# Designing an antibody for a helix and its neighbouring loops

A methionine on a surface loop marks this site on phosphoribosylpyrophosphate synthetase from Salibacter. Nearby lie a helix, a strand and an acidic loop, and the binder facing them is an antibody Fv. All structures and binding outcomes here come from a model, and none has been measured.

Target sequence: MSNNQYNTLVEAIKELNNRGYKDELKIYDDLTVEDNNTRINSDDLQIDEHHRFEGMTNPADMSVLYAISKQNKKLGVVVDTYNPKEETAVSKLIQKLEEK

Starting antibody: VH: QVQLVQSGGGVVQPGRSLKLSCLASGYTFRILTMNWVKQRPGRGLEWIGRIELRDDTLHYNQDFKDRFTISRDKSKNTLYLQMNSLRPEDTAVYYCARGLDGAILDWGQGTLVTVSS VL: DIQMTQSPSTLSASVGDRVTITCKASENINRVLSWYQQKPGKAPKLLIYGAKYLDTGVPSRFSGSGSGTDFTLTISSLQPDDFATYYCGQDYSNRVTFGQGTKVEVK

A model of the two together, with the target as the first chain:
């Protein structure tokens, strides 16, 4: 599932945007994702690829970008920075999608 | 394609206040920062400060912290620079800029502020 | 604050020349250094970040190198579009500082 095709976080964000993953997805506590004022259930989502990076200033500042789609429609990116305060819904969604 | 559109500049008298705006479009990932940078006419670049989009954490250059305030309106995707007690040396072009991972990626077109009697 | 010193301040060159600009940091910034190009009346434009990575769309005649305190921007064969002012900038500690700039002008 890991593609790791990009050398930097900067490159990955720009290239994923150009490839149709337009923005970071808003994830709700019920693990739905917003697309054009519509909520999409996690059962309908899939991870197309993911890319792992260390921070330039501090290698412990890890980021993983997940490119997310619904069937054949590219939706956007989910970013996991391993911040417990901000990543609860992200971690739960990613865990659920990876178990599929 | 221009993704940071600035407004709010102009000519003001010393001692007055001015609020600059920067409308962001395109991607707005929470791992980005938004920055303000000053450039006096014919001079180099001077960083004012930034806001982290993740949690609105602010970082300032101490030279500006007492008179300048950075804020944003998340619902409008707009970054602000509140400049108080303006002085003639504040005459400059002010850029908003998007940052990520130790680099400034994109710059707005700049807003001219002129402080003169 | 980390001071960034560029050399030279002004550089006269002809189309086709190899141009080298240096940037020195007052303390170790690892590789967290970027290069920006600015033309009169325009905003700066990112060229290189992380000391060596070209931004999307930047011509391959631009390259960057260095780590620690000493950094170099090289233009392998100067083109007419490359006459501009170049700035280095560091962002190692949430206190961004820039070099004073290097103006590359027609010989």
């Amino acid at each position: 599932m890991s593609n790791n095709q990009y050398n930097t976080l900067v490159e990955a964000i720009k290239e994923l945007n150009n490839r149709g993953y337009k923005d970071e997805l808003k994830i709700y506590d019920d693990l739905t994702v917003e697309d054009n004022n519509t909520r999409i259930n996690s059962d309908d989502l899939q991870i197309d690829e993911h890319h792992r990076f260390e921070g330039m200033t501090n290698p412990a500042d890890m980021s993983v970008l997940y490119a997310i789609s619904k069937q054949n429609k590219k939706l956007g990116v989910v970013v996991d920075t391993y911040n417990p305060k901000e990543e609860t819904a992200v971690s739960k969604l990613i865990q659920k999608l990876e178990e599929k | 394609q221009v993704q940071l559109v600035q407004s709010g500049g102009g000519v003001v008298q010393p001692g007055r206040s001015l609020k600059l705006s920067c409308l962001a479009s395109g991607y707005t990932f929470r791992i980005l920062t938004m920055n303000w940078v000053k450039q006096r006419p014919g001079r180099g670049l001077e960083w004012i400060g930034r806001i982290e989009l993740r949690d609105d954490t602010l970082h300032y250059n101490q030279d500006f912290k007492d008179r300048f305030t950075i804020s944003r309106d998340k619902s409008k995707n707009t970054l602000y620079l509140q400049m108080n007690s303006l002085r003639p040396e504040d005459t400059a072009v002010y850029y908003c800029a998007r940052g990520l991972d130790g680099a400034i990626l994109d710059w707005g077109q700049g807003t001219l502020v002129t402080v003169s009697s | 604050d980390i001071q960034m010193t560029q050399s030279p301040s002004t550089l006269s060159a002809s189309v086709g020349d190899r141009v080298t600009i240096t940037c020195k940091a007052s303390e170790n910034i690892n590789r967290v250094l970027s290069w920006y190009q600015q033309k009169p009346g325009k905003a700066p434009k990112l060229l290189i970040y992380g000391a060596k990575y070209l931004d999307t769309g930047v011509p391959s005649r631009f390259s960057g190198s260095g780590s620690g305190t000493d950094f170099t921007l090289t233009i392998s064969s100067l083109q007419p579009d490359d006459f501009a002012t170049y700035y280095c900038g560091q962002d190692y500690s949430n206190r961004v500082t820039f070099g004073q700039g290097t103006k590359v002008e027609v010989k």

The prefixes H: and L: mark the antibody's heavy and light chains, and target residues have no prefix. Numbering is sequential along each chain. Each variant is compared with the parent, the best design so far.

## The heavy-chain loops

Problem: What happens with tryptophan in place of H:Asp101 and glutamine in place of H:Leu105, both in CDR-H3?

Solution: The pair is predicted to weaken binding greatly. In the parent, the aspartate hydrogen-bonds to the backbone of Met56, and the leucine rests against Val10. The variant has no reliable pose, and neither edit can be blamed alone.

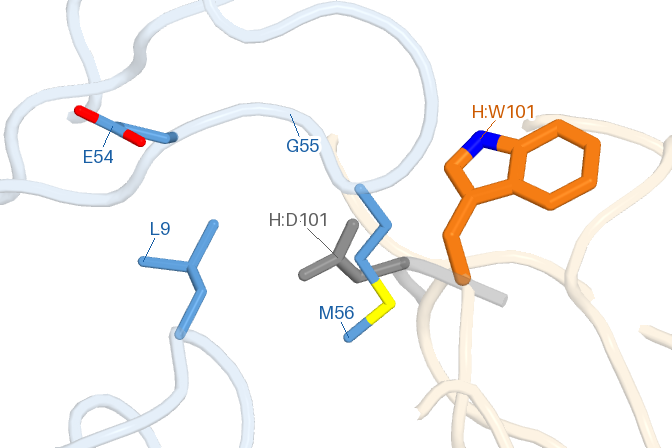
Tryptophan in place of H:Asp101 near Gly55 and Met56, with the old side chain gray, the new one orange and the target blue. Here and below, any dashes link polar atoms that lie close in one sampled model; the description keeps to bonds found in a majority of the models.

Problem: How does serine in place of H:Phe29, in CDR-H1, fare?

Solution: It underperforms badly in silico. The phenyl ring lies among Ile13, Asp23, Glu24, Val77 and Val79. The model cannot place the variant confidently, but serine is probably too small and polar for this partly hydrophobic pocket.

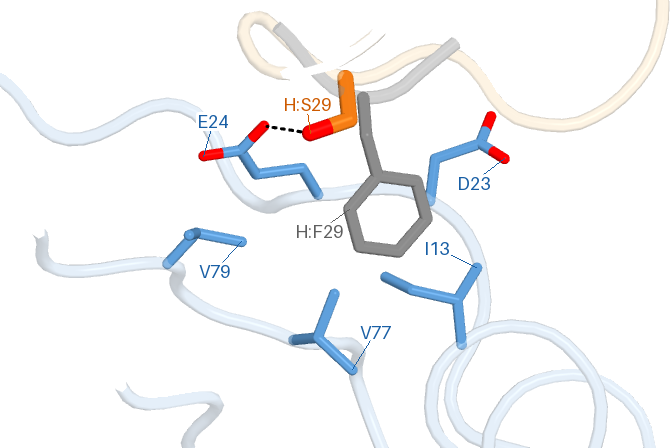
Serine in place of H:Phe29, near Ile13, Val77 and Val79.

Problem: What about tyrosine in place of H:Phe29?

Solution: This edit is predicted to strengthen binding and joins the parent. Tyrosine keeps the ring and the same neighbours. Its hydroxyl may suit the pocket's polar edge, though no new hydrogen bond explains the gain.

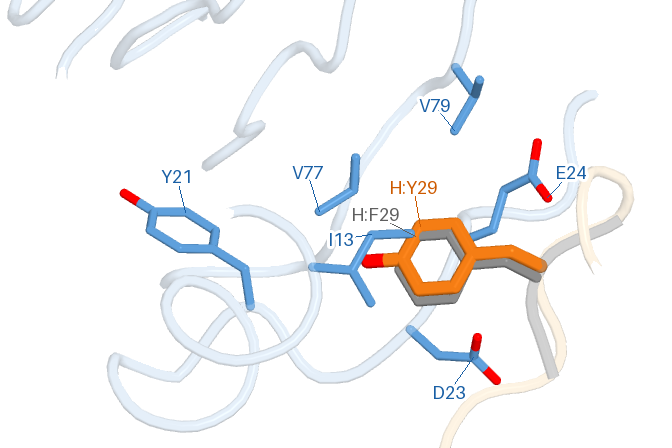
Tyrosine in place of H:Phe29, near Ile13, Tyr21 and Asp23.

Problem: What does histidine in place of H:Tyr29 do?

Solution: By the model, binding becomes far less likely. Histidine gains a hydrogen bond to the Glu24 backbone but loses Val79. Elsewhere, H:Thr28 loses its backbone hydrogen bond to Asp23, and H:Arg54 its salt bridge with Glu86. A smaller, more polar ring seems to fill the pocket poorly.

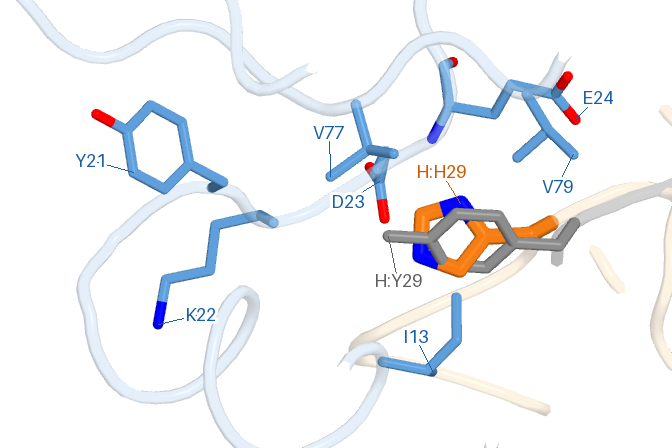
Histidine in place of H:Tyr29, near Glu24 and Val79.

## Around the target helix

Problem: How does valine in place of L:Tyr49, a framework residue, perform?

Solution: It is predicted to weaken binding sharply. The tyrosine hydrogen-bonds to Thr8 and lies against Thr8 and Val10. No dependable pose emerges with valine, which lacks the hydroxyl and probably the reach.

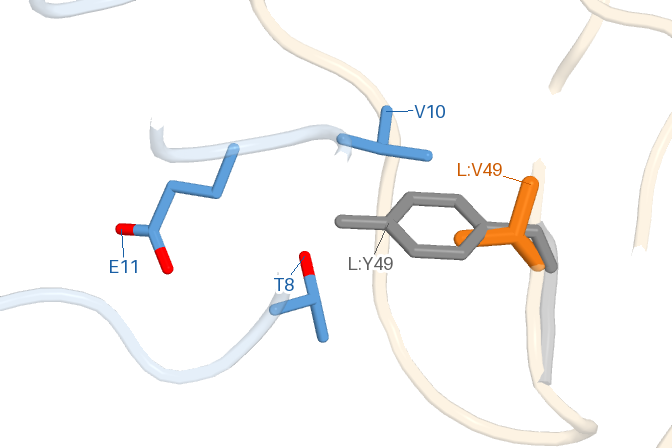
Valine in place of L:Tyr49, laid onto the parent's pose near Thr8 and Val10.

Problem: What follows from tryptophan in place of both H:Tyr27, in CDR-H1, and L:Tyr49?

Solution: The variant underperforms severely in silico. Both tyrosines touch the helix, H:Tyr27 at Ile13 and Asn17. The larger rings may not fit, but the pose is uncertain and their effects cannot be separated.

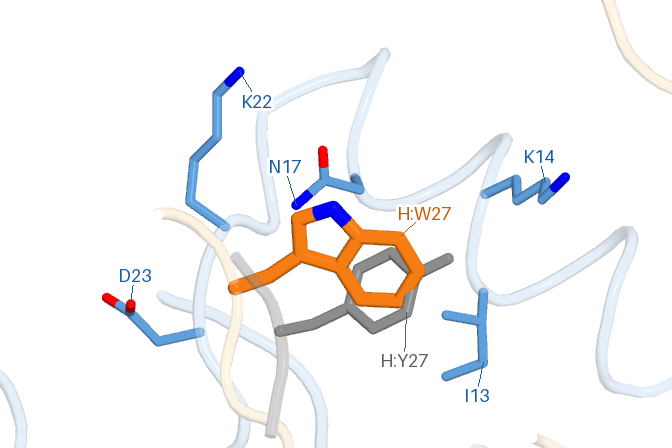
Tryptophan in place of H:Tyr27, near Ile13, Asn17 and Asp23.

Problem: What is the effect of isoleucine in place of H:Leu100, in CDR-H3?

Solution: The variant is much less likely to bind, by the model. Leucine touches Leu9 and Val10, whereas isoleucine keeps only Leu9, and H:Arg54 loses Thr81 and Glu86. The two side chains are isomers, so the position of the branch appears to matter.

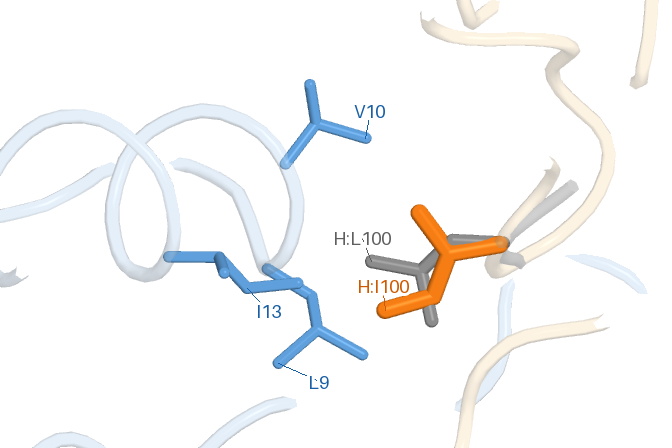
Isoleucine in place of H:Leu100, near Leu9 and Val10.

## The rim of the interface

Problem: How does alanine in place of L:Val32, in CDR-L1, fare?

Solution: It outperforms the parent in silico and is carried forward. Valine sits against Met56, while alanine only grazes Met56 and Thr57. The smaller group may give this loop room, but no gained contact accounts for the result.

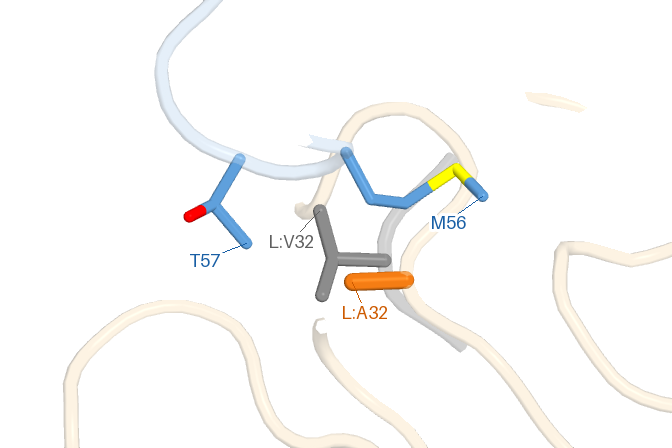
Alanine in place of L:Val32, near Met56 and Thr57.

Problem: What happens with glutamate in place of both H:Met34, in CDR-H1, and H:Arg54, in CDR-H2?

Solution: Together they are predicted to strengthen binding, and both are kept. The arginine only brushes Thr81 in the parent, and neither the methionine nor either glutamate steadily touches the target. H:Asp101 gains Gly55 and L:Tyr53 gains Met56, while H:Thr28 loses a hydrogen bond to Asp23. The benefit may be indirect and cannot be assigned to one edit.

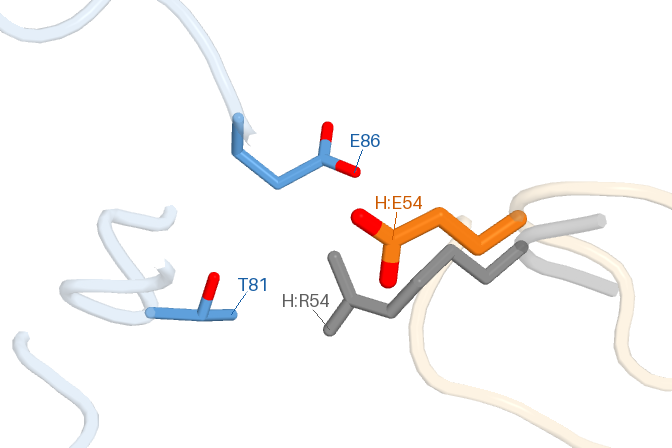
Glutamate in place of H:Arg54, near Thr81 and Glu86.

Problem: What does isoleucine in place of H:Leu58, in CDR-H2, do?

Solution: Predicted binding is about unchanged, and the parent stays. Neither side chain makes lasting contact with the target, which probably explains the tolerance.

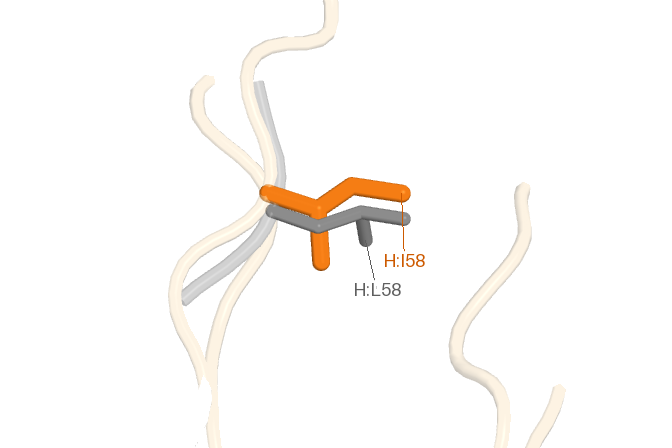
Isoleucine in place of H:Leu58, with no target residue close enough to draw.

## CDR-H1 and the acidic loop

Problem: How does isoleucine in place of H:Tyr29 perform?

Solution: It underperforms in silico. Isoleucine keeps Ile13 and Glu24 but loses Asp23, Val77 and Val79, suggesting that a hydrophobic group needs the ring's reach. New backbone hydrogen bonds elsewhere, with Val79 and Met56, apparently do not compensate.

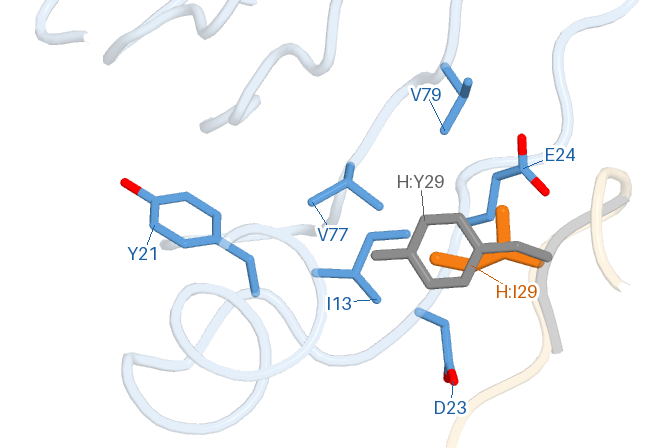
Isoleucine in place of H:Tyr29, near Ile13, Val77 and Val79.

Problem: What about lysine in place of H:Tyr29, with leucine in place of L:Tyr92 in CDR-L3?

Solution: The model makes binding far less likely. The edits remove the pocket's ring and the ring against Thr57, and no trustworthy pose results. Burying a charge may be costly, although either edit could be responsible.

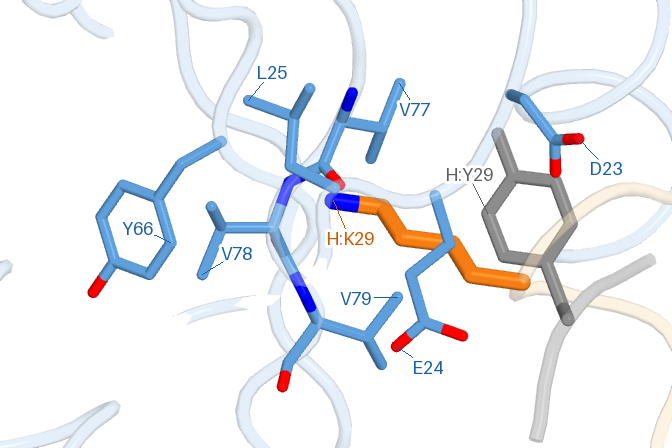
Lysine in place of H:Tyr29, laid onto the parent's pose near Glu24, Val77 and Val79.

Problem: What does histidine in place of H:Tyr27 do?

Solution: It is predicted to weaken binding. Like tyrosine, histidine touches Ile13, Asn17 and Asp23, so its own contacts do not explain the drop. H:Tyr29 loses Asp23, perhaps through a small shift of the loop.

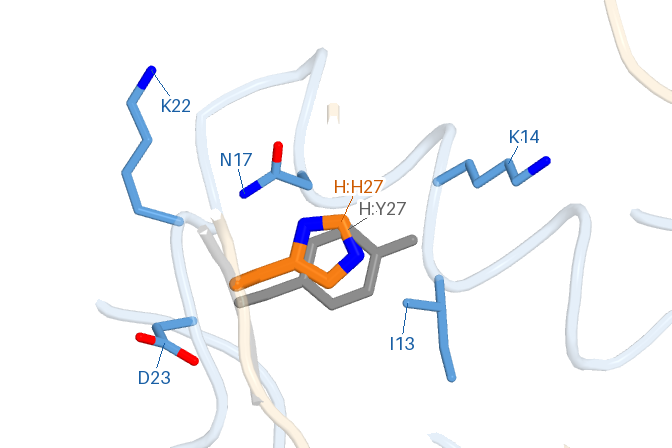
Histidine in place of H:Tyr27, near Ile13, Asn17 and Asp23.

Problem: How does valine in place of H:Ile31, also in CDR-H1, fare?

Solution: It roughly matches the parent in silico and is not adopted. Isoleucine lies against Leu9 and Val79, while valine merely skims Val79 and Thr81. Close packing here seems less important than at H:Tyr29.

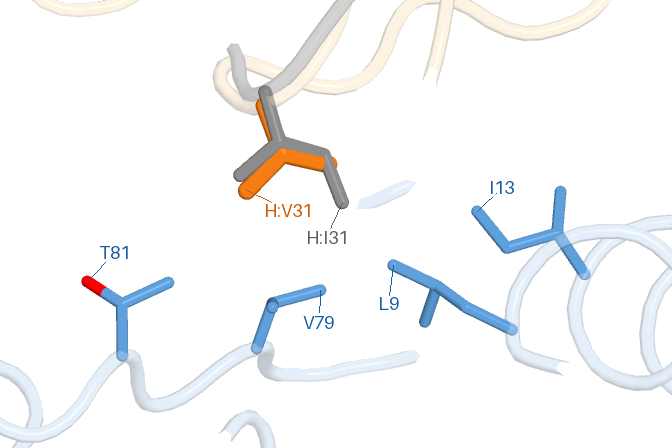
Valine in place of H:Ile31, near Leu9, Val79 and Thr81.

## The methionine loop

Problem: What follows from isoleucine in place of H:Asp101, with tyrosine in place of L:Arg31 in CDR-L1?

Solution: The variant is less likely to bind, by the model. Both positions loosen their contact with Met56, the aspartate's hydrogen bond to its backbone disappears, and H:Leu100 loses Val10. The missing bond is a plausible cause, but neither edit is tested alone.

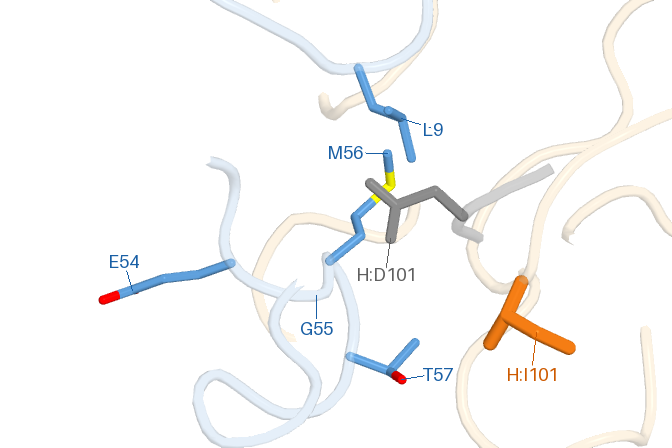
Isoleucine in place of H:Asp101, near Gly55, Met56 and Thr57.

Problem: What is the effect of serine in place of L:Tyr53, in CDR-L2?

Solution: Modelled binding hardly moves, and the parent is retained. Tyrosine touches Asn7, Thr8 and Met56, whereas serine scarcely reaches Thr8. A side chain can apparently touch the target broadly yet contribute little.

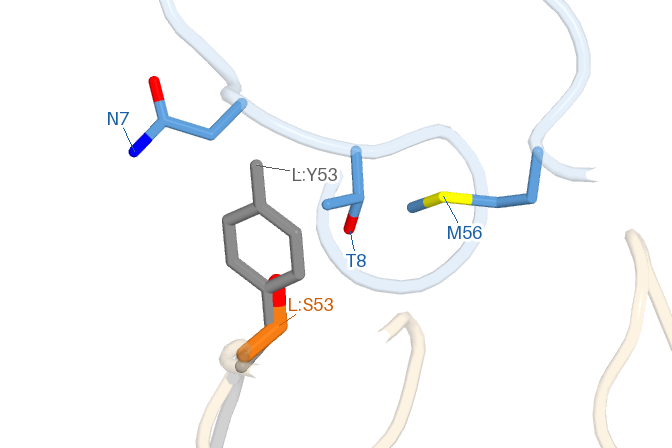
Serine in place of L:Tyr53, near Asn7, Thr8 and Met56.

## Between the helix and the acidic loop

Problem: How does glutamine in place of H:Tyr27 perform?

Solution: It underperforms in silico. Glutamine keeps Asn17 and hydrogen-bonds to the Lys22 backbone, but gives up Ile13 and Asp23. H:Thr28 and H:Tyr29 also lose contacts with Asp23, suggesting that the ring helps position CDR-H1.

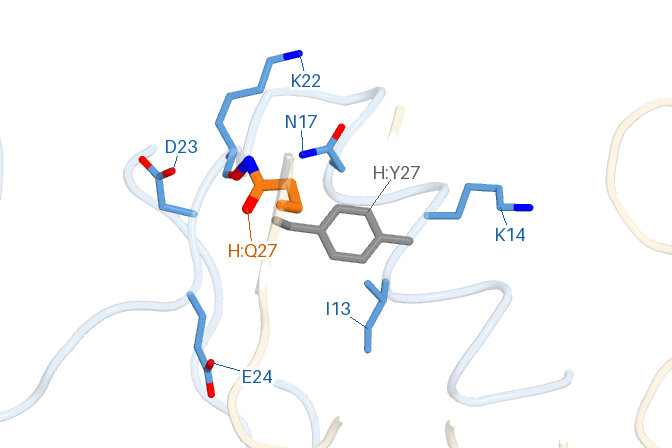
Glutamine in place of H:Tyr27, near Asn17, Lys22 and Asp23.

Problem: What happens with valine in place of H:Tyr27?

Solution: It is predicted to weaken binding greatly. Valine only brushes Asn17, Lys22 and Glu24. H:Thr28 and H:Tyr29 again lose Asp23, and H:Tyr29 also loses Val79. A short, branched side chain probably cannot span helix and loop.

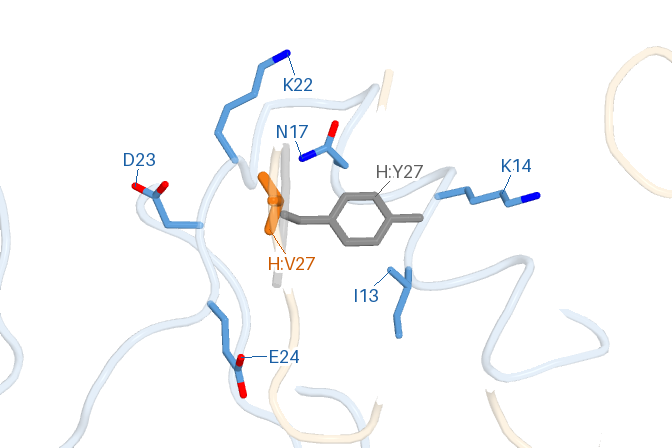
Valine in place of H:Tyr27, near Asn17, Lys22 and Glu24.

## The whole interface

The best design carries tyrosine in place of H:Phe29, alanine in place of L:Val32, and glutamate in place of both H:Met34 and H:Arg54. It far outperforms the start in silico, and its interface is confidently predicted.

Final antibody: VH: QVQLVQSGGGVVQPGRSLKLSCLASGYTYRILTENWVKQRPGRGLEWIGRIELEDDTLHYNQDFKDRFTISRDKSKNTLYLQMNSLRPEDTAVYYCARGLDGAILDWGQGTLVTVSS VL: DIQMTQSPSTLSASVGDRVTITCKASENINRALSWYQQKPGKAPKLLIYGAKYLDTGVPSRFSGSGSGTDFTLTISSLQPDDFATYYCGQDYSNRVTFGQGTKVEVK

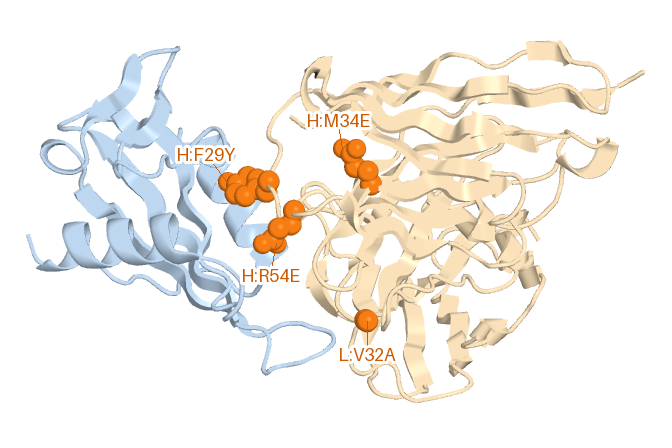
The final complex, with the target pale blue, the binder pale orange and side chains that differ from the start as orange spheres.

The predictions favor tyrosine at H:29, in the pocket by Ile13, Val77 and Val79, and at H:27, between the helix and Asp23. Around Val10 they favor leucine at H:100 and tyrosine at L:49. Beside Met56 they prefer a small alanine at L:32 and, on evidence from paired edits only, a hydrogen-bonding aspartate at H:101. The two glutamates are favored as a pair. Modelled salt bridges from H:Arg30 to Glu24 and from L:Asp55 to Lys14 remain untested.

The model tolerates valine at H:31, isoleucine at H:58 and serine at L:53. It disfavors smaller replacements for the tyrosines at H:27, H:29 and L:49, even those that add a hydrogen bond, and a shift of the branch point at H:100.